Student: A phenylalanine on a helix lies amid this site on antibiotic biosynthesis monooxygenase, from an Actinomycetes bacterium.

The target is: MIVISGRMRFDPAHRDHALAEIAPVVAATATEEGNVHYRYYADLEDPNVLLLFEEWRDDEALQAHFAQPYVLSFLEQLPTLGMVEASVHRYDVSTKSLMG

The starting nanobody is: QVQLQESGGGLVQAGGSLRLSCVASGRNVSEFVNVWFRQAPGKERKFVAAIVGPVTNYAESVKGRFTISRDNAKNTVHLQMNSLKPEDTAVYYCHSFSYYSFEFYWGKGTQVTVSS

Here is the predicted structure of the unmutated complex.
């Protein structure tokens, strides 16, 4: 299993536009067979900070995602969406267990 | 630091073929999602084709006519364009994206002109 964790800060003037461009990507990603989870979350203390949490079945599923035209078109637009800070991490996970 | 250099553009008759090449320096093309975009005059840049690992994908308008491939030994990505149409006229850009480090690289583009 692959986990992707992202934290992004958006310029307040661009935030609504960024959300509008993100929404169809979230919807389309949810239809991919290899996607287990894909959601953006707003930080509780700063609405201009978004957290992205992704779960993918394996690396092949993640590769298929990054080959999708809607993903690549979104990434091409990304410099125009007002993202002023970003950090993204990949985790290669051997075991996922429910704790609740 | 990655630098991308496109070549193989030019003028071709409709129905003809061209092969574009994108040579990378600095890092291996296998580390990236490798993408071709194109931009027609006065229009937005649009996705054409992508390759990442063994996976390829194409814009619907080029599917069956264009083939993306990668030559790791020469550190090169290719776009074979067959059955070319006037609407394929554009500047073609090589693009590399690393989802591990969130890095984006662009070539300067190569002109493709398809005459009727």
């Amino acid at each position: 299993m692959i986990v992707i964790s992202g934290r992004m800060r958006f310029d307040p003037a661009h935030r609504d536009h960024a959300l509008a461009e993100i929404a169809p990507v979230v919807a389309a990603t949810a239809t991919e067979e290899g996607n287990v989870h894909y959601r953006y979350y707003a930080d509780l203390e700063d609405p201009n900070v978004l957290l992205l949490f992704e779960e993918w079945r394996d690396d092949e599923a993640l590769q298929a995602h990054f080959a999708q035209p809607y993903v690549l078109s979104f990434l091409e637009q990304l410099p125009t969406l007002g993202m002023v800070e970003a950090s993204v991490h990949r985790y290669d996970v051997s075991t996922k267990s429910l704790m609740g | 630091q990655v630098q991308l250099q496109e070549s193989g553009g030019g003028l071709v008759q409709a129905g003809g073929s061209l092969r574009l090449s994108c040579v990378a320096s600095g890092r291996n093309v296998s580390e990236f999602v490798n993408v071709w975009f194109r931009q027609a005059p006065g229009k937005e840049r649009k996705f054409v084709a992508a390759i990442v690992g063994p996976v390829t994908n194409y814009a619907e308008s080029v599917k069956g006519r264009f083939t993306i491939s990668r030559d790791n030994a020469k550190n090169t990505v290719h776009l074979q364009m067959n059955s070319l149409k006037p609407e394929d006229t554009a500047v073609y850009y090589c693009h590399s994206f690393s989802y591990y480090s969130f890095e984006f690289y662009w070539g300067k583009g190569t002109q493709v002109t398809v005459s009727s």

How do they meet?

Tutor: All structures and binding changes here are computed predictions, not laboratory measurements. Numbering runs sequentially along each chain, without an antibody scheme. That phenylalanine, target F66, touches binder V33 in CDR1 and F97 and Y99 in CDR3. CDR2 lies against target Q63, A67 and P69, while the framework reaches target L72 and E76.

Student: Is V52→H + Y99→W in the binder neutral for predicted binding?

Tutor: No, it's highly detrimental. In the starting design, binder V52 rests against target Q63 and A67, and binder Y99 against target L62 and F66. The mutant has no reliable placement. Its larger rings may crowd the interface, but neither can be blamed individually.

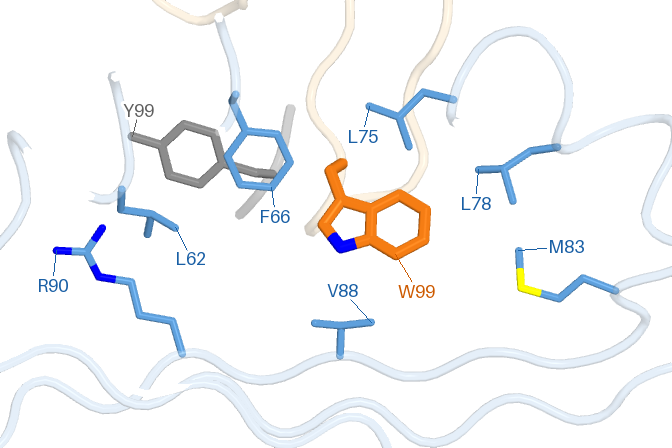
Binder Y99→W, with the old side chain gray, the new one orange, and target residues including L62, F66 and R90 blue. Throughout, dashed lines are the polar contacts of just the one model drawn; the discussion ignores those that don't recur across predictions.

Student: Does V52→F + N57→L improve predicted binding?

Tutor: No, it's a large regression. Binder N57 touches target A67 and P69 and hydrogen-bonds to the A67 backbone. Leucine's side chain cannot make that bond, and phenylalanine may be too bulky at 52, but without a trustworthy pose the cause stays uncertain.

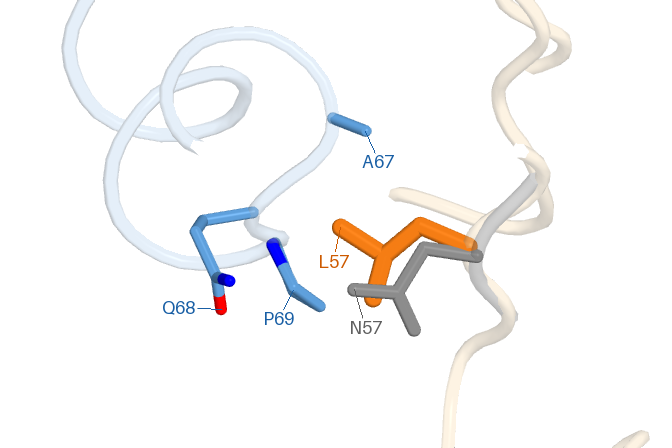
Binder N57→L, overlaid on the earlier pose, beside target A67, Q68 and P69.

Student: Does Y99→D + F102→Y retain less predicted affinity than the starting design?

Tutor: Yes, far less. Binder F102 starts against target L78 and V88, so both mutations bring polar groups to hydrophobic contacts. That could be costly, though the mutant's own contacts are unresolved.

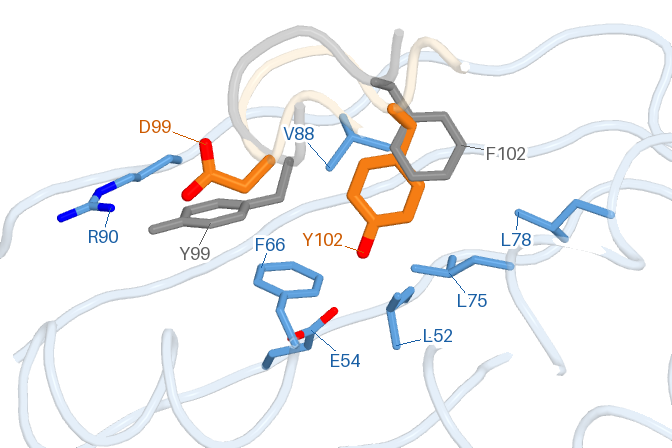
Binder Y99→D + F102→Y, with target residues including F66, L78 and V88.

Student: Say we put S101→A into the binder. Gain, loss, or no real change?

Tutor: A predicted loss. Binder S101 has no consistent target contact, and the mutant cannot be placed with confidence, so the contacts don't explain this result.

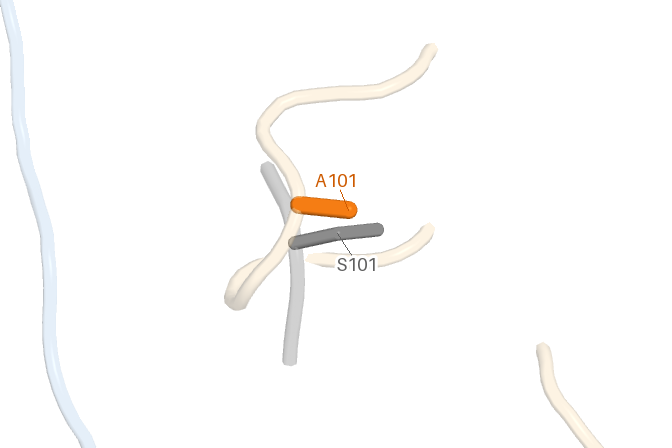
Binder S101→A, with no target residue close enough to draw.

Student: Would P54→G + Y100→D be worth keeping?

Tutor: Not especially; predicted binding barely changes. Binder P54 only grazes target Q63, while binder Y100 leans on target R90 and hydrogen-bonds to it. Neither replacement holds a steady contact, suggesting those interactions contribute little here.

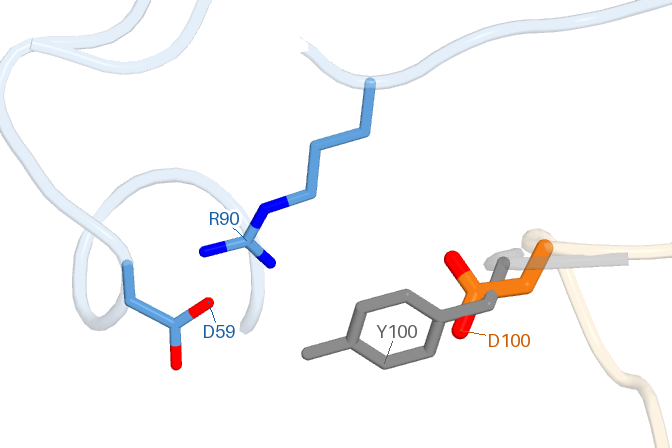
Binder Y100→D, with target D59 and R90.

Student: I'm tempted to drop Y58→D + Y99→F. Would I miss a better binder?

Tutor: No, drop it; predicted binding declines. Binder Y58 just brushes target P69, and phenylalanine at 99 removes only a hydroxyl. The mutant has no dependable pose, and I can't separate the added charge from the missing hydroxyl.

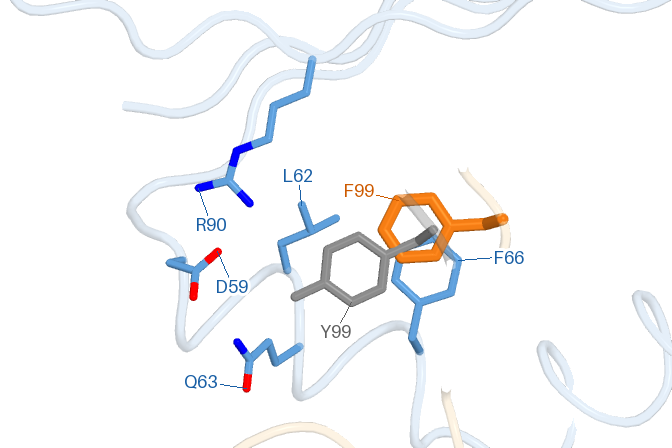
Binder Y99→F, with target residues including L62, Q63 and F66.

Student: Is E31→D neutral as far as binding goes?

Tutor: Yes, it's predicted to be neutral. This binder CDR1 side chain shortens but keeps its charge, and neither version steadily engages the target.

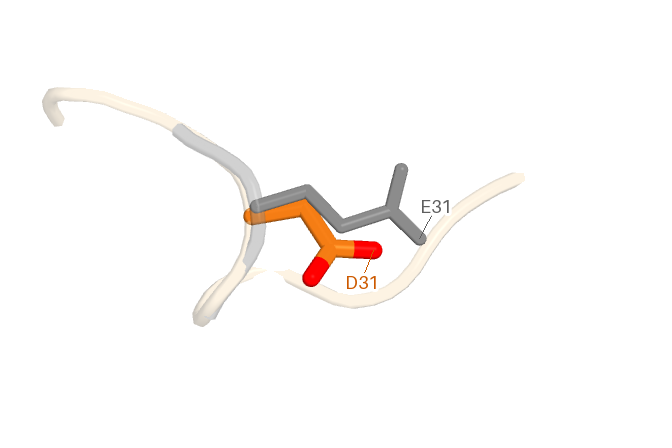
Binder E31→D, with no target residue within drawing range.

Student: Is Y99→T an improvement?

Tutor: No, a regression in predicted binding. Binder T99 still touches target F66 but loses tyrosine's contact with target L62. Threonine seems to surrender packing without gaining anything in return.

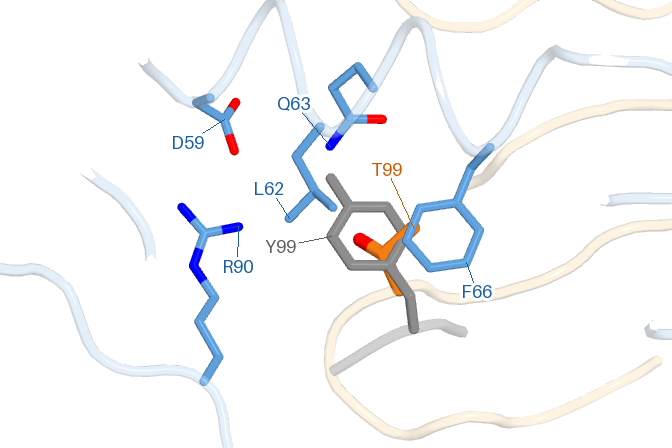
Binder Y99→T, with target residues including L62 and F66.

Student: Does N57→Y hold less predicted affinity than the best design so far?

Tutor: No, about the same, so the starting design stays. Binder Y57 keeps contact with target A67 and P69 but loses the backbone hydrogen bond, and binder R45 loses its salt bridge to target E76. New packing may compensate: binder V33 reaches target A67, and binder F102 reaches target F66.

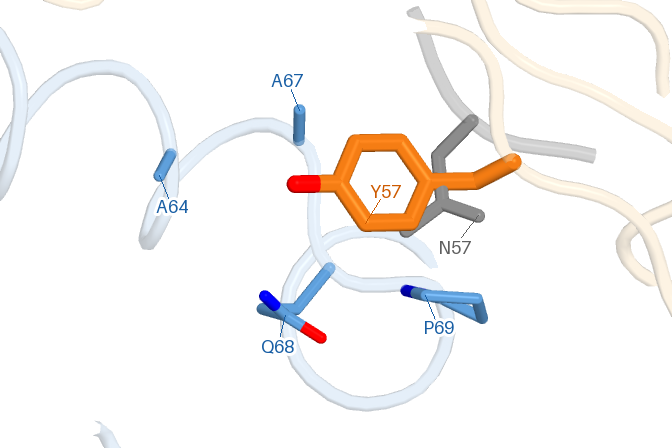
Binder N57→Y beside target A64, A67, Q68 and P69.

Student: Suppose we introduce E31→D + V52→S. Gain, loss, or no real change?

Tutor: A predicted gain, and this becomes the best design so far. Binder S52 gives up valine's contact with target A67 but stays against target Q63 and now hydrogen-bonds to it. A small hydroxyl group suits that polar amide.

Nearby, binder A50 and V55 gain contacts with target A67 and A64, respectively. Target E76 trades its contacts with binder F37 and R45, salt bridge included, for a hydrogen bond to binder H95. Binder D31 still makes no steady contact and is neutral alone, so serine is the likelier cause.

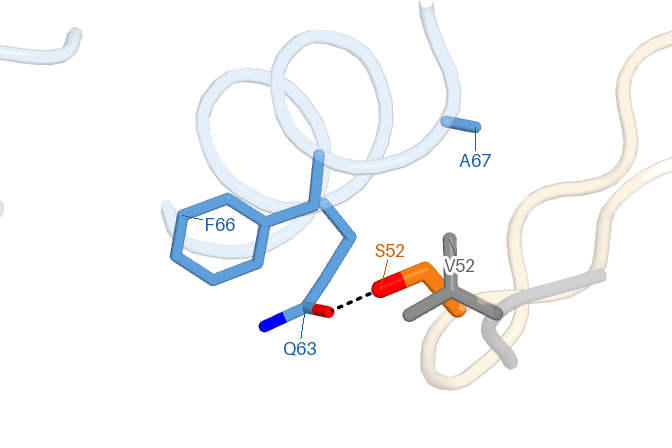
Binder V52→S beside target Q63, F66 and A67.

Student: With both carried forward, would N28→L be worth adopting?

Tutor: Not especially; computed binding hardly moves. Neither asparagine nor leucine at this binder CDR1 position has a consistent partner on the target.

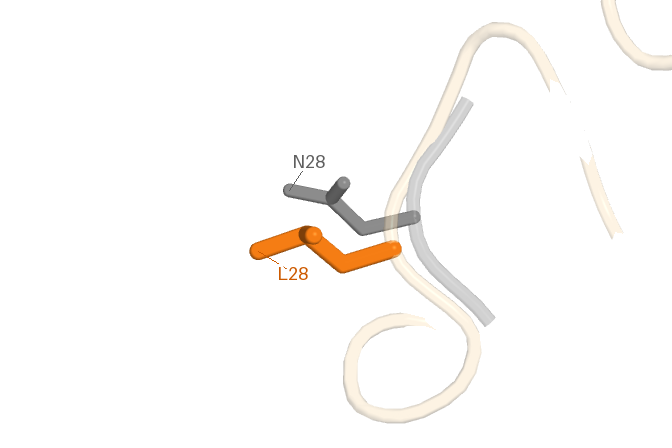
Binder N28→L, with no target residue near enough to show.

Student: Would skipping Y100→W mean missing a better binder?

Tutor: No, it's expected to bind about the same. Binder W100 keeps tyrosine's packing against target R90 and also reaches target V88, but the wider ring brings no clear benefit. Tyrosine stays.

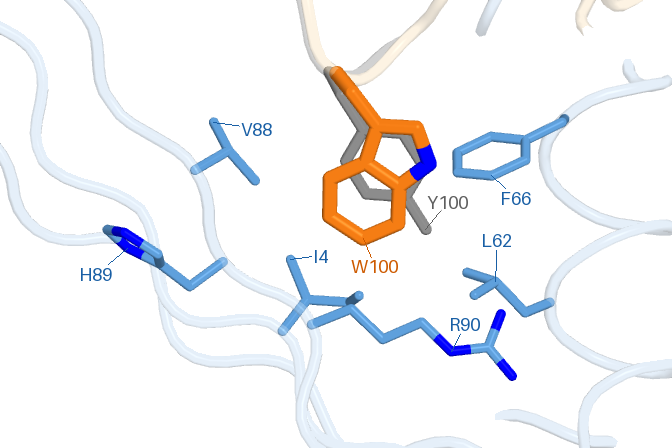
Binder Y100→W, with target residues including V88 and R90.

Student: Is Y99→P a neutral change?

Tutor: No, it's highly beneficial to predicted binding, and gives the new best design so far. Binder P99 touches target F66, as tyrosine does just before the mutation. The difference appears next door, where binder Y100 gains packing against I4 and L52 on the target's strands, plus a hydrogen bond to target E54. Meanwhile binder F97 loses target L75, and binder F102 loses target V88.

Proline restricts the backbone, so it may shape CDR3 to seat the neighbouring tyrosine, with its ring among hydrophobic side chains and its hydroxyl near a carboxylate. That would explain why threonine, which also removes the aromatic ring at 99, brings no such gain.

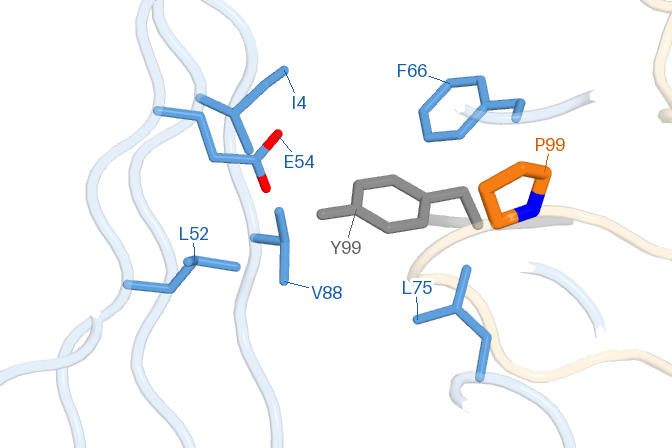
Binder Y99→P, with target residues including I4, L52, E54 and F66.

Student: Building on that, does S52→T + F102→L improve predicted binding?

Tutor: No, it's a severe regression. Binder T52 preserves serine's packing and hydrogen bond with target Q63. Binder F102, however, spans target L75, L78, P79, M83 and A86, whereas leucine reaches only L75. Binder Y100 also leaves target I4, L52 and E54 and returns to R90. Losing the broad ring looks responsible, although threonine's effect isn't isolated.

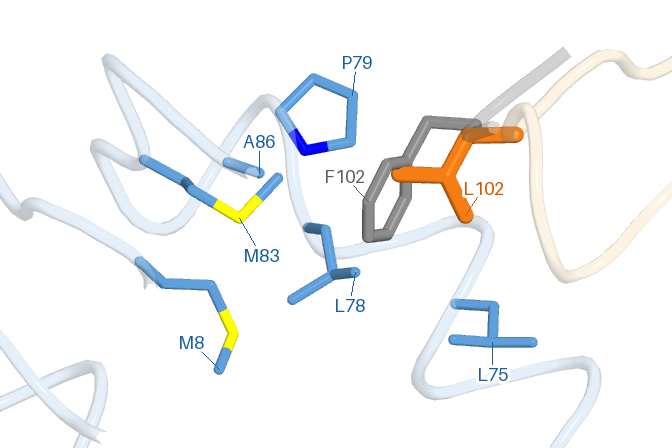
Binder F102→L, with target M8, L75, L78, P79, M83 and A86.

Student: Does F102→H + F104→Y retain less predicted affinity than the best design so far?

Tutor: Yes, much less. Binder H102 keeps only target P79 and M83. Binder Y104 stays against target E76 but swaps packing on target L75 for a hydrogen bond to its backbone. Binder Y100 also loses target L52 and L75. More polar rings probably suit this greasy patch poorly, though either mutation could dominate.

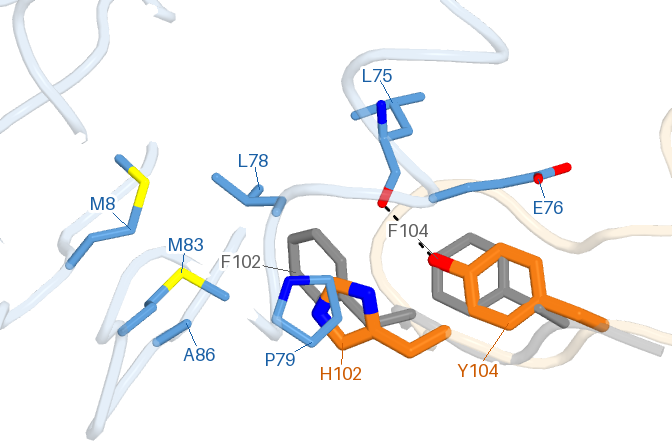
Binder F102→H + F104→Y, with target residues including L75, E76, P79 and M83.

Student: Say we engineer in Y100→K. Which way does binding go, if it moves at all?

Tutor: The prediction is a loss. Binder Y100 now nestles against target I4, L52, F66, L75 and V88 and hydrogen-bonds to E54. Lysine might seem a partner for that glutamate, yet it makes no steady contact. Binder F97 picks up target F66 and L75, apparently too little to compensate, and binder V55 loses target E60. Position 100 tolerates substitution while it lies by target R90, but seems to matter once seated against this hydrophobic surface.

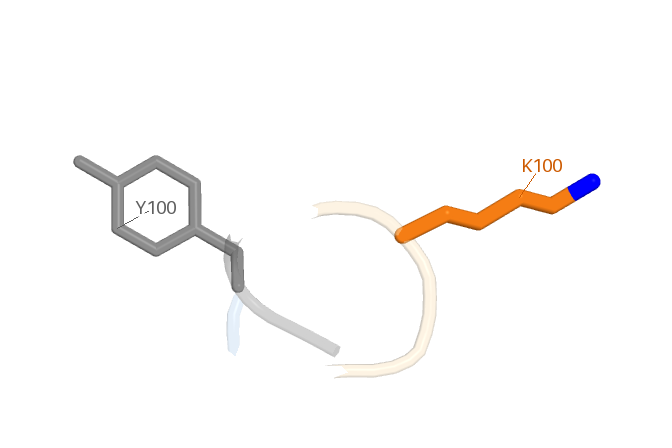
Binder Y100→K, with the old binder overlaid on the new pose and no target residue close enough to draw.

Student: If G53→L were adopted, would it be worth keeping?

Tutor: No, predicted binding declines sharply. Either residue at binder 53 only skims target Q63. Binder P54 gains contact with target E60, but binder S52 loses its packing on Q63, and binder Y100 loses target L52 and L75. Glycine may permit a CDR2 turn that leucine strains, shifting the wider interface.

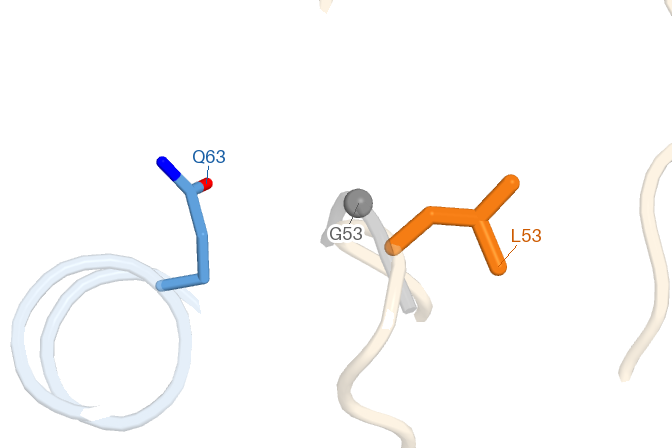
Binder G53→L beside target Q63.

Student: If I leave out V33→L + V55→L, am I overlooking a better binder?

Tutor: No, leave it out; it's predicted to bind far worse. Binder V33 touches target F66, and binder V55 fits against target E60, Q63 and A64. Longer side chains may not fit so close to the helix, but the mutant lacks a credible pose and neither mutation is tested alone.

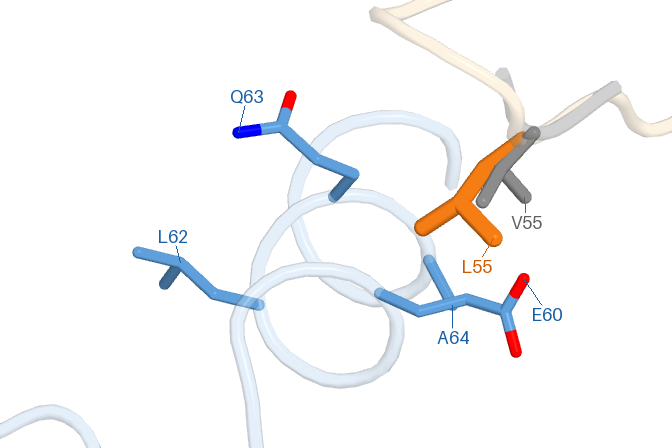
Binder V55→L, overlaid on the earlier pose, with target E60, L62, Q63 and A64.

Student: Which design comes out best overall?

Tutor: The one carrying E31→D + V52→S + Y99→P. It has a confidently modelled interface and far better predicted binding than the start.

Its sequence is: QVQLQESGGGLVQAGGSLRLSCVASGRNVSDFVNVWFRQAPGKERKFVAAISGPVTNYAESVKGRFTISRDNAKNTVHLQMNSLKPEDTAVYYCHSFSPYSFEFYWGKGTQVTVSS

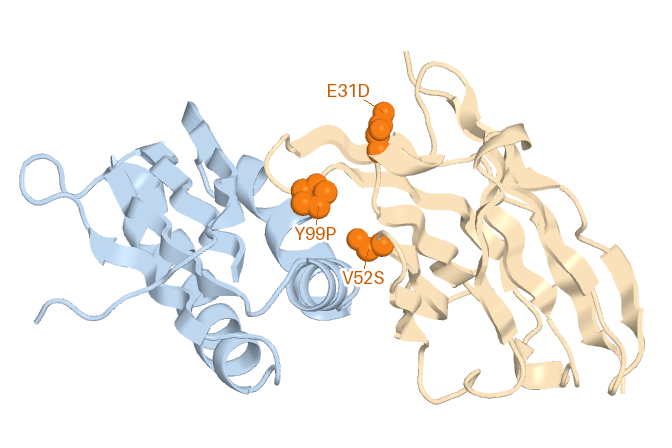
The whole final complex, with the target pale blue, the binder pale orange, and side chains that differ from the start as orange spheres.

Student: So what does this target want from a binder?

Tutor: The predictions favor well-placed aromatic rings in CDR3. Proline at binder 99 touches target F66 and appears to position binder Y100 against target I4 and L52, with a hydrogen bond to E54. Phenylalanines at binder 102 and 104 cover the largely hydrophobic surface around target L75.

Along the helix, they favor compact side chains: binder S52 hydrogen-bonding to target Q63, glycine at 53, and valines at 33 and 55. Binder N57 bonds to the target's A67 backbone, though tyrosine is tolerated there in the starting design. Binder F37 and F97 against target L72, and binder F47 against target P69, round out the interface but are never varied.

They argue against extra bulk at binder 53, lysine at 100 and threonine at 99. More tentatively, since the evidence comes from paired mutations, they also disfavor larger residues at binder 33, 52 and 55, and smaller or more polar ones at 102.